Mutating a nanobody against a DUF1572 domain-containing protein

The target is a DUF1572 domain-containing protein from the Bacteroidota/Chlorobiota group.

Target sequence: MKNISALFIRHLDDLHKEISSYKNEKDIWKLTGDISNTPGNLCLHICGNLNFFIGNLIGNNGYVRYRDREFSDKNVSRARLLNLINETKNSVADILDKLNDEDFHKIYPDDRFGEKSTFAYIL

Starting nanobody, numbered sequentially: QVQLQESGGGLVQPGGSLRLSCAASGDISSILNMGWYRQSPGKQRELVATILAGILIIHVYSVKGRFTISRENAKNAWYLQMNSLKPEDTGVYYCHAEGLYTGDSWGQGTQVTVSS

Nothing here is measured in a lab: the structures and the effect of every mutation are computational predictions.

1. The first mutant combines p.Ile58Leu in CDR2 with p.Gly103Phe in CDR3. Nanobody Ile58 rests against target Phe53 and Ile58, while Gly103 grazes target Arg67 and Phe71. Affinity is estimated to be lower than that of the starting design, which remains the baseline. The pose shifts, Leu58 loses Phe53, and Phe103 only brushes Arg67. Poorer hydrophobic packing may be responsible, but neither mutation is isolated.

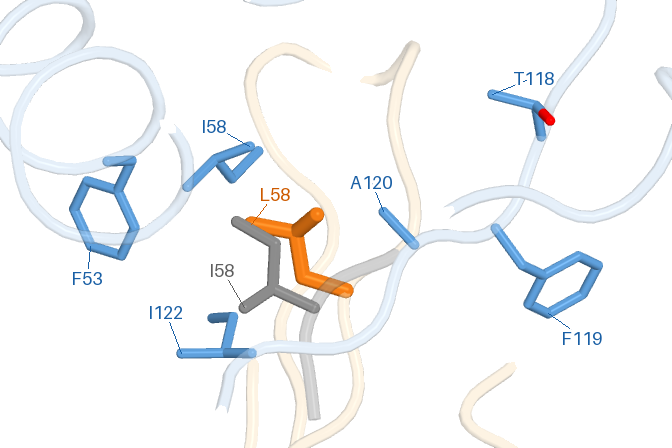
Position 58 in p.Ile58Leu, with the old side chain gray, the new one orange, and target residues, including Phe53 and Ile58, blue. Here and below, any dashes link polar atoms that lie close in one sampled model; the text follows the consensus of the predictions, so the two can differ.

2. Next come p.Asn33Phe (CDR1), p.Glu98Gln and p.Gly103Ser (CDR3). Asn33 and Glu98 both hydrogen-bond to target Asn49, Glu98 forms salt bridges with target Arg65 and Arg67, and Gly103 hardly makes contact. If we introduce all three, we see much looser predicted binding. No reliable pose emerges. Losing Asn33's polar group and Glu98's charge together is a plausible cause.

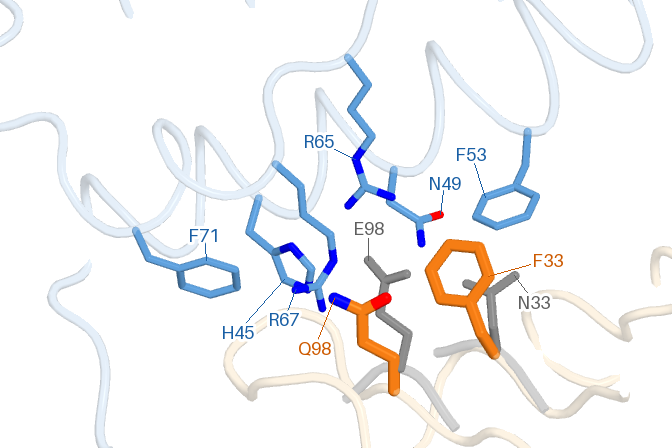
p.Glu98Gln and p.Asn33Phe laid onto the earlier pose, with target Asn49, Phe53, Arg65 and Arg67.

3. p.Leu32Met changes a CDR1 residue lying against target Asn49. Relative to the baseline, it seems to favor complex formation in the model, and it becomes the new baseline. Met32 keeps Asn49 and adds target Ile46, probably because its unbranched, flexible side chain reaches further.

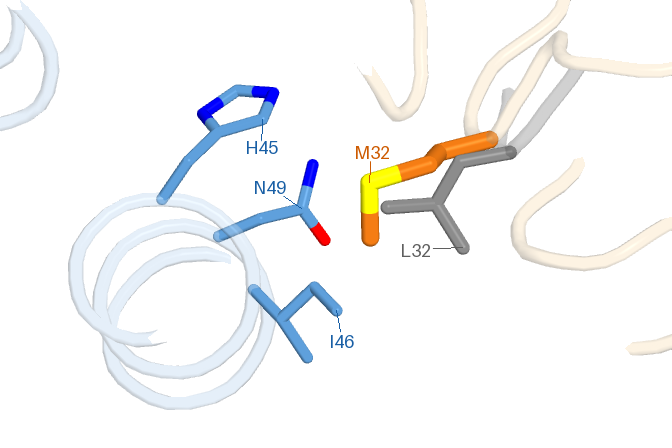
p.Leu32Met beside target His45, Ile46 and Asn49.

4. p.Met32Ser is paired with p.Gly99Ser in CDR3. Met32 touches target Ile46 and Asn49, and Gly99's backbone hydrogen-bonds to target His45. Per the model, the pair probably impairs recognition severely. Ser99 keeps the backbone bond, but Ser32 merely grazes His45. Serine looks too short to replace methionine's packing, though position 99 may contribute too.

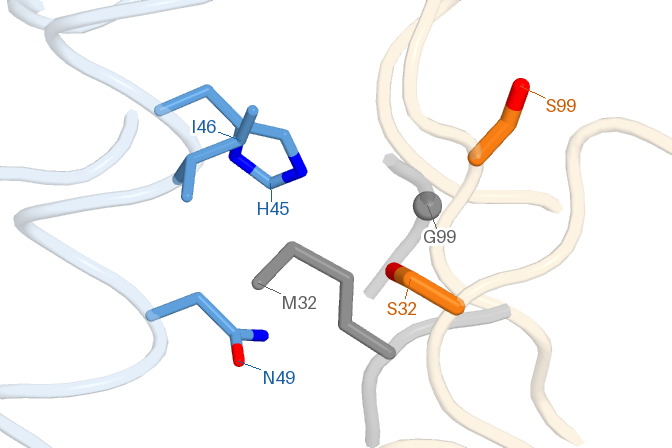
p.Met32Ser and p.Gly99Ser with target His45, Ile46 and Asn49.

5. This mutant carries p.Ala53Met (CDR2) and p.Tyr101His (CDR3). Ala53 touches target Phe8; Tyr101 contacts target Ile35 and Leu42 and makes backbone hydrogen bonds with Ser36 and Asn37. Affinity is estimated to exceed the baseline's, so both mutations carry forward. In a shifted pose, Met53 spans target Phe8, His11 and Leu50, while His101 sits against Asn37 and Leu42 without those bonds. Better filling of the helical surface by methionine could explain the gain, but the credit cannot be divided.

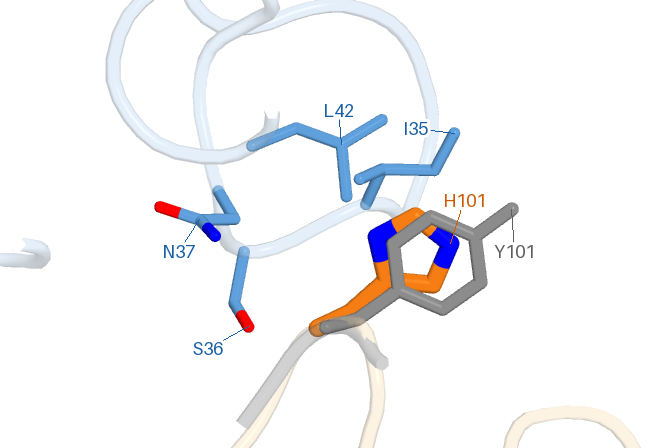
p.Tyr101His with target Ile35, Ser36, Asn37 and Leu42.

6. p.Leu52Trp replaces a CDR2 leucine nestled against target Phe8, Phe53 and Ile54. With it, we expect far looser binding. The model cannot place the nanobody with confidence, which suggests that the indole ring is too bulky for this hydrophobic site.

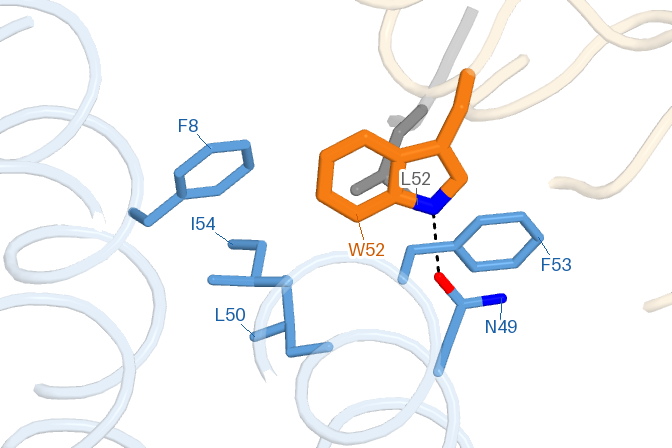
p.Leu52Trp among target Phe8, Asn49, Leu50, Phe53 and Ile54.

7. Here p.Leu52Trp is joined by p.Leu56Trp, also in CDR2. Leu52 has the same contacts as before, and Leu56 leans on target Phe8 and Phe104. The pair is predicted to strongly disfavor complex formation. Again there is no dependable pose. Trp52 does that alone, so we learn little about Trp56.

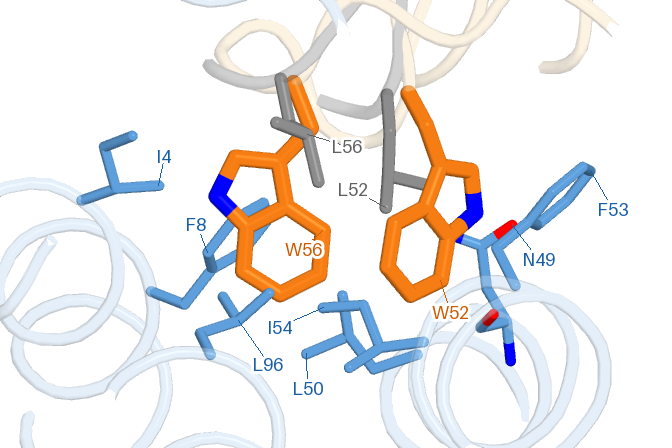
p.Leu56Trp and p.Leu52Trp overlaid on the earlier pose, with target Ile4, Phe8, Phe53 and Ile54.

8. Now take p.Met32Ile, p.Ile58Val and p.Gly99Ser. Met32 lies against target His45 and Asn49, nanobody Ile58 against target Phe53, Ile58 and Leu123, and Gly99 bonds to His45. Per the model, recognition probably suffers badly. The pose moves, the Gly99 bond disappears, and all three new residues make only glancing contact. Shorter side chains at 32 and 58 may weaken two separate patches at once.

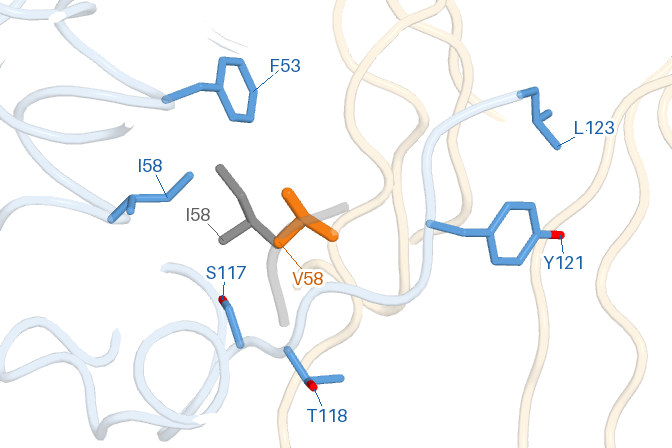
p.Ile58Val with target Phe53, Ile58, Ser117, Thr118 and Leu123.

9. p.Leu52Asp, p.Gly99Ser and p.Gly103Leu alter the leucine on target Phe8, Phe53 and Ile54, the glycine bonded to target His45, and the glycine skimming target Arg67. Estimated affinity falls far below the baseline's. The pose shifts: Asp52 retains only Phe53, Ser99 loses its bond, and Leu103 meets target Phe71. Placing a carboxylate among hydrophobic residues is likely costly, although it is not tested alone.

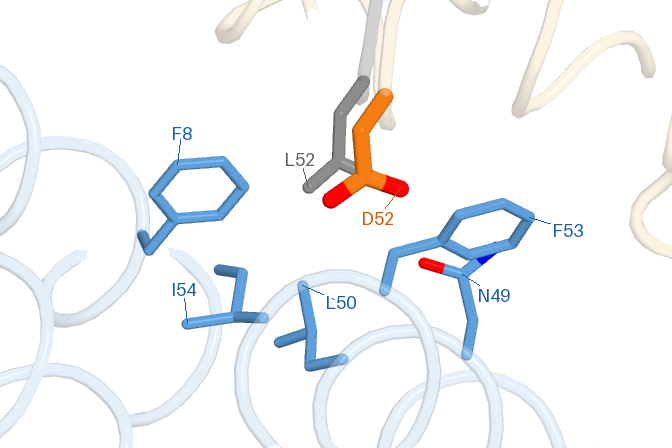
p.Leu52Asp with target Phe8, Leu50, Phe53 and Ile54.

10. p.Asn33Val and p.Leu56Ser replace, respectively, a hydrogen-bond partner of target Asn49 and a residue touching target Phe8 and Phe104. If we introduce both, modelled binding is much looser. No trustworthy pose results. Valine's side chain cannot hydrogen-bond and serine offers little nonpolar surface, so either could be at fault.

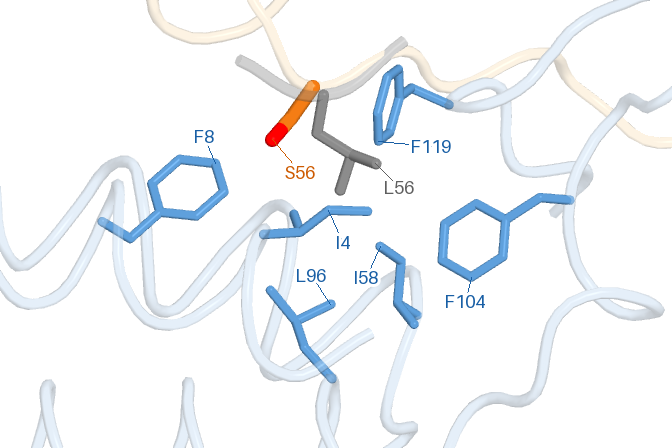
p.Leu56Ser placed on the earlier pose, near target Ile4, Phe8 and Phe104.

11. p.Ile57Tyr changes a CDR2 residue that touches target Ala120 and pairs backbone to backbone with target Phe119 and Tyr121. In the model it seems to leave complex formation about unaffected, and the baseline stays. Tyr57 lies against target Ser117 and Phe119, with its backbone bonds now going to Thr118 and Ala120. Main-chain pairing with this strand may explain the tolerance for a different side chain.

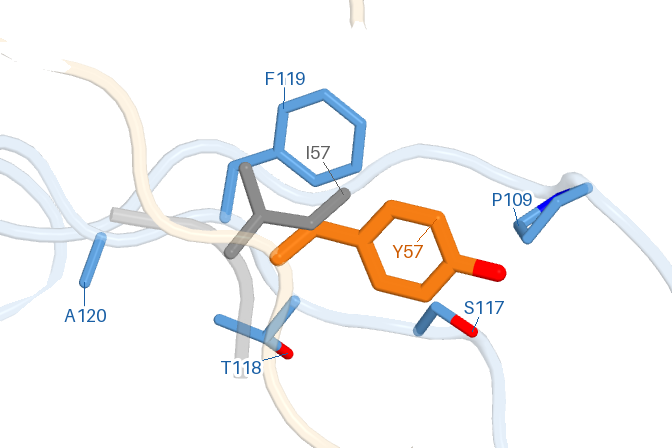
p.Ile57Tyr alongside target Ser117, Thr118, Phe119 and Ala120.

12. p.Leu52Phe returns to the leucine contacting target Phe8, Phe53 and Ile54. Per the model, it probably impairs recognition greatly. Phe52 keeps those neighbors and adds target Asn49 and Leu50, while nanobody Met53 loses target His11. Touching more residues need not mean fitting better: the rigid ring may crowd the site and displace its neighbor.

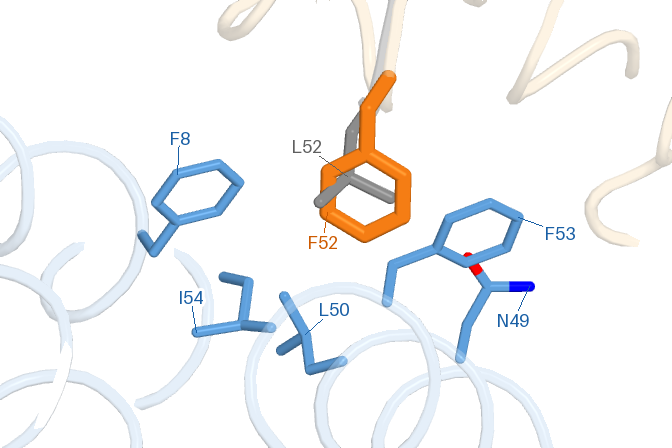
p.Leu52Phe with target Phe8, Asn49, Leu50, Phe53 and Ile54.

13. p.Leu52Tyr changes that same leucine, and p.Leu100Ile changes a CDR3 residue resting on target Leu42 and Ile46. Affinity is estimated to be much lower than the baseline's. Tyr52 packs like Phe52 and also hydrogen-bonds to target Asn49, but Met53 again loses target His11, and Ile100 loses Ile46. This fits ring crowding at 52, with a possible extra cost at 100.

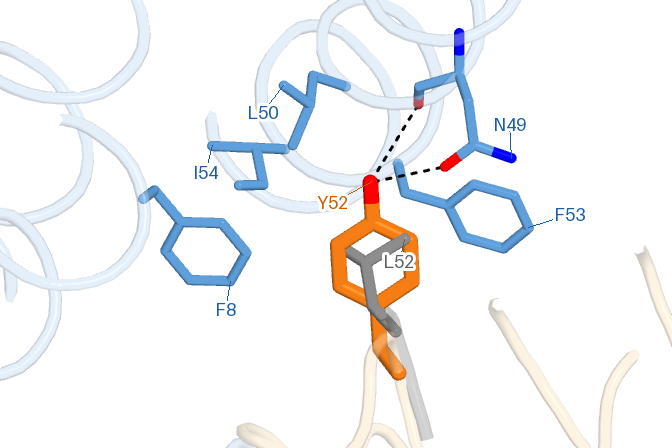
p.Leu52Tyr surrounded by target Phe8, Asn49, Leu50, Phe53 and Ile54.

14. p.Asp104Ser replaces a CDR3 aspartate that forms a salt bridge with target Arg67. Introducing it gives much looser predicted binding. The nanobody adopts a different pose, with Ser104 just brushing target Ser36. As this is a single mutation, it suggests that the charge pair helps orient the nanobody.

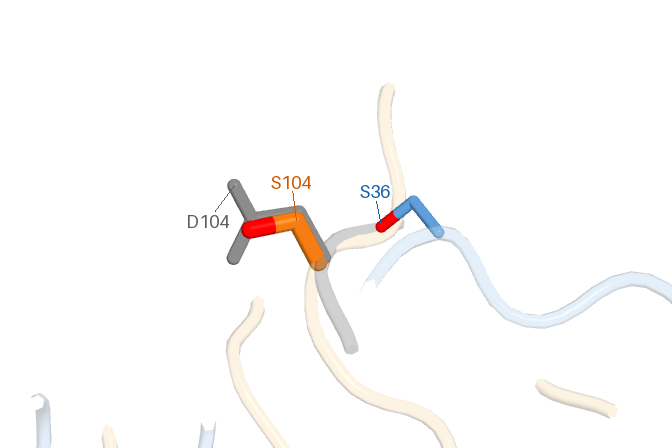
p.Asp104Ser near target Ser36, with the old nanobody laid onto the new pose.

15. p.Ser29Phe and p.Ser30Thr (CDR1) accompany p.Ile57Lys. Neither serine contacts the target consistently, while Ile57 pairs with the target strand at Phe119 and Tyr121. Relative to the baseline, the trio is predicted to favor complex formation, and all three are kept. Phe29 and Thr30 still make no lasting contact. Lys57 has Tyr57's packing and backbone bonds, plus a salt bridge with target Asp110 and a hydrogen bond to Ser117. Those additions are the likeliest explanation, though indirect CDR1 effects remain possible.

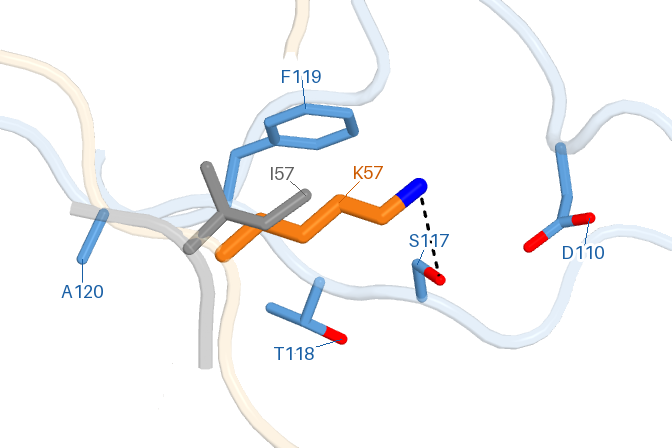
p.Ile57Lys with target Asp110, Ser117, Thr118, Phe119 and Ala120.

16. This mutant combines p.Met32Glu, p.Leu56Val and p.Gly103Arg. Met32 contacts target His45 and Asn49; Leu56 contacts target Phe8, Phe104, Thr118 and Ala120; Gly103 skims target Arg67 and Phe71. Per the model, recognition is probably sharply impaired. No credible pose is found. A charge at 32, reduced reach at 56 and repulsion between Arg103 and target Arg67 are all possible reasons.

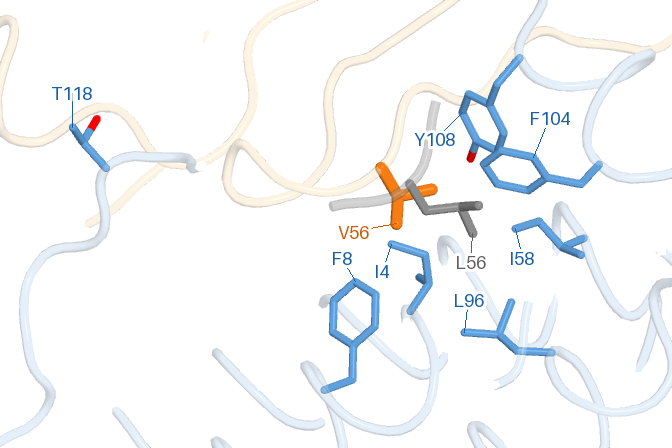
p.Leu56Val near target Ile4, Phe8, Phe104 and Thr118.

The best design is mutant 15, which has a confidently modelled interface and is predicted to bind far better than the start. It carries p.Ser29Phe, p.Ser30Thr, p.Leu32Met, p.Ala53Met, p.Ile57Lys and p.Tyr101His.

Final sequence: QVQLQESGGGLVQPGGSLRLSCAASGDIFTIMNMGWYRQSPGKQRELVATILMGILKIHVYSVKGRFTISRENAKNAWYLQMNSLKPEDTGVYYCHAEGLHTGDSWGQGTQVTVSS

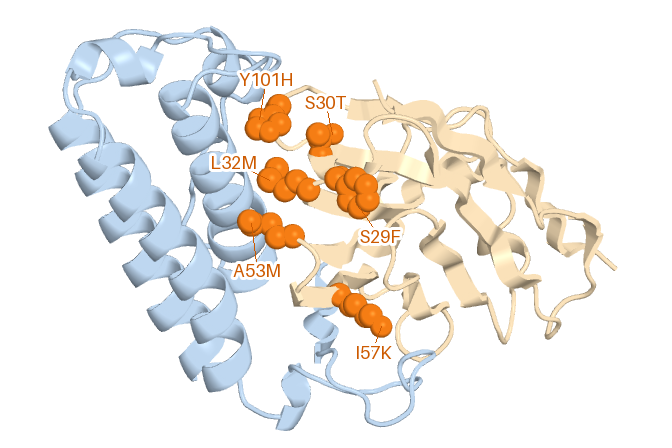
The final complex, with the target pale blue, the nanobody pale orange, and side chains that differ from the start as orange spheres.

So what does this target want? On its helical face around Phe8, Leu50, Phe53 and Ile54, the predictions favor aliphatic CDR2 side chains: Leu52, Met53, Leu56 and Ile58. Along target residues 118 to 122 they favor backbone pairing, with nanobody Lys57 reaching target Asp110. Near target His45 and Asn49 they favor the nanobody's flexible Met32 and hydrogen-bonding Asn33 and Gly99. Nanobody Leu100 and His101 cover target Leu42, and acidic Glu98 and Asp104 meet target Arg67.

Single mutations give the firmest predictions: use methionine at 32, avoid aromatic rings at 52, and keep the acid at 104. Shrinking 32, 56 or 58, replacing Asn33, and giving Gly99 or Gly103 a side chain also look unfavorable, but those changes appear only in combinations.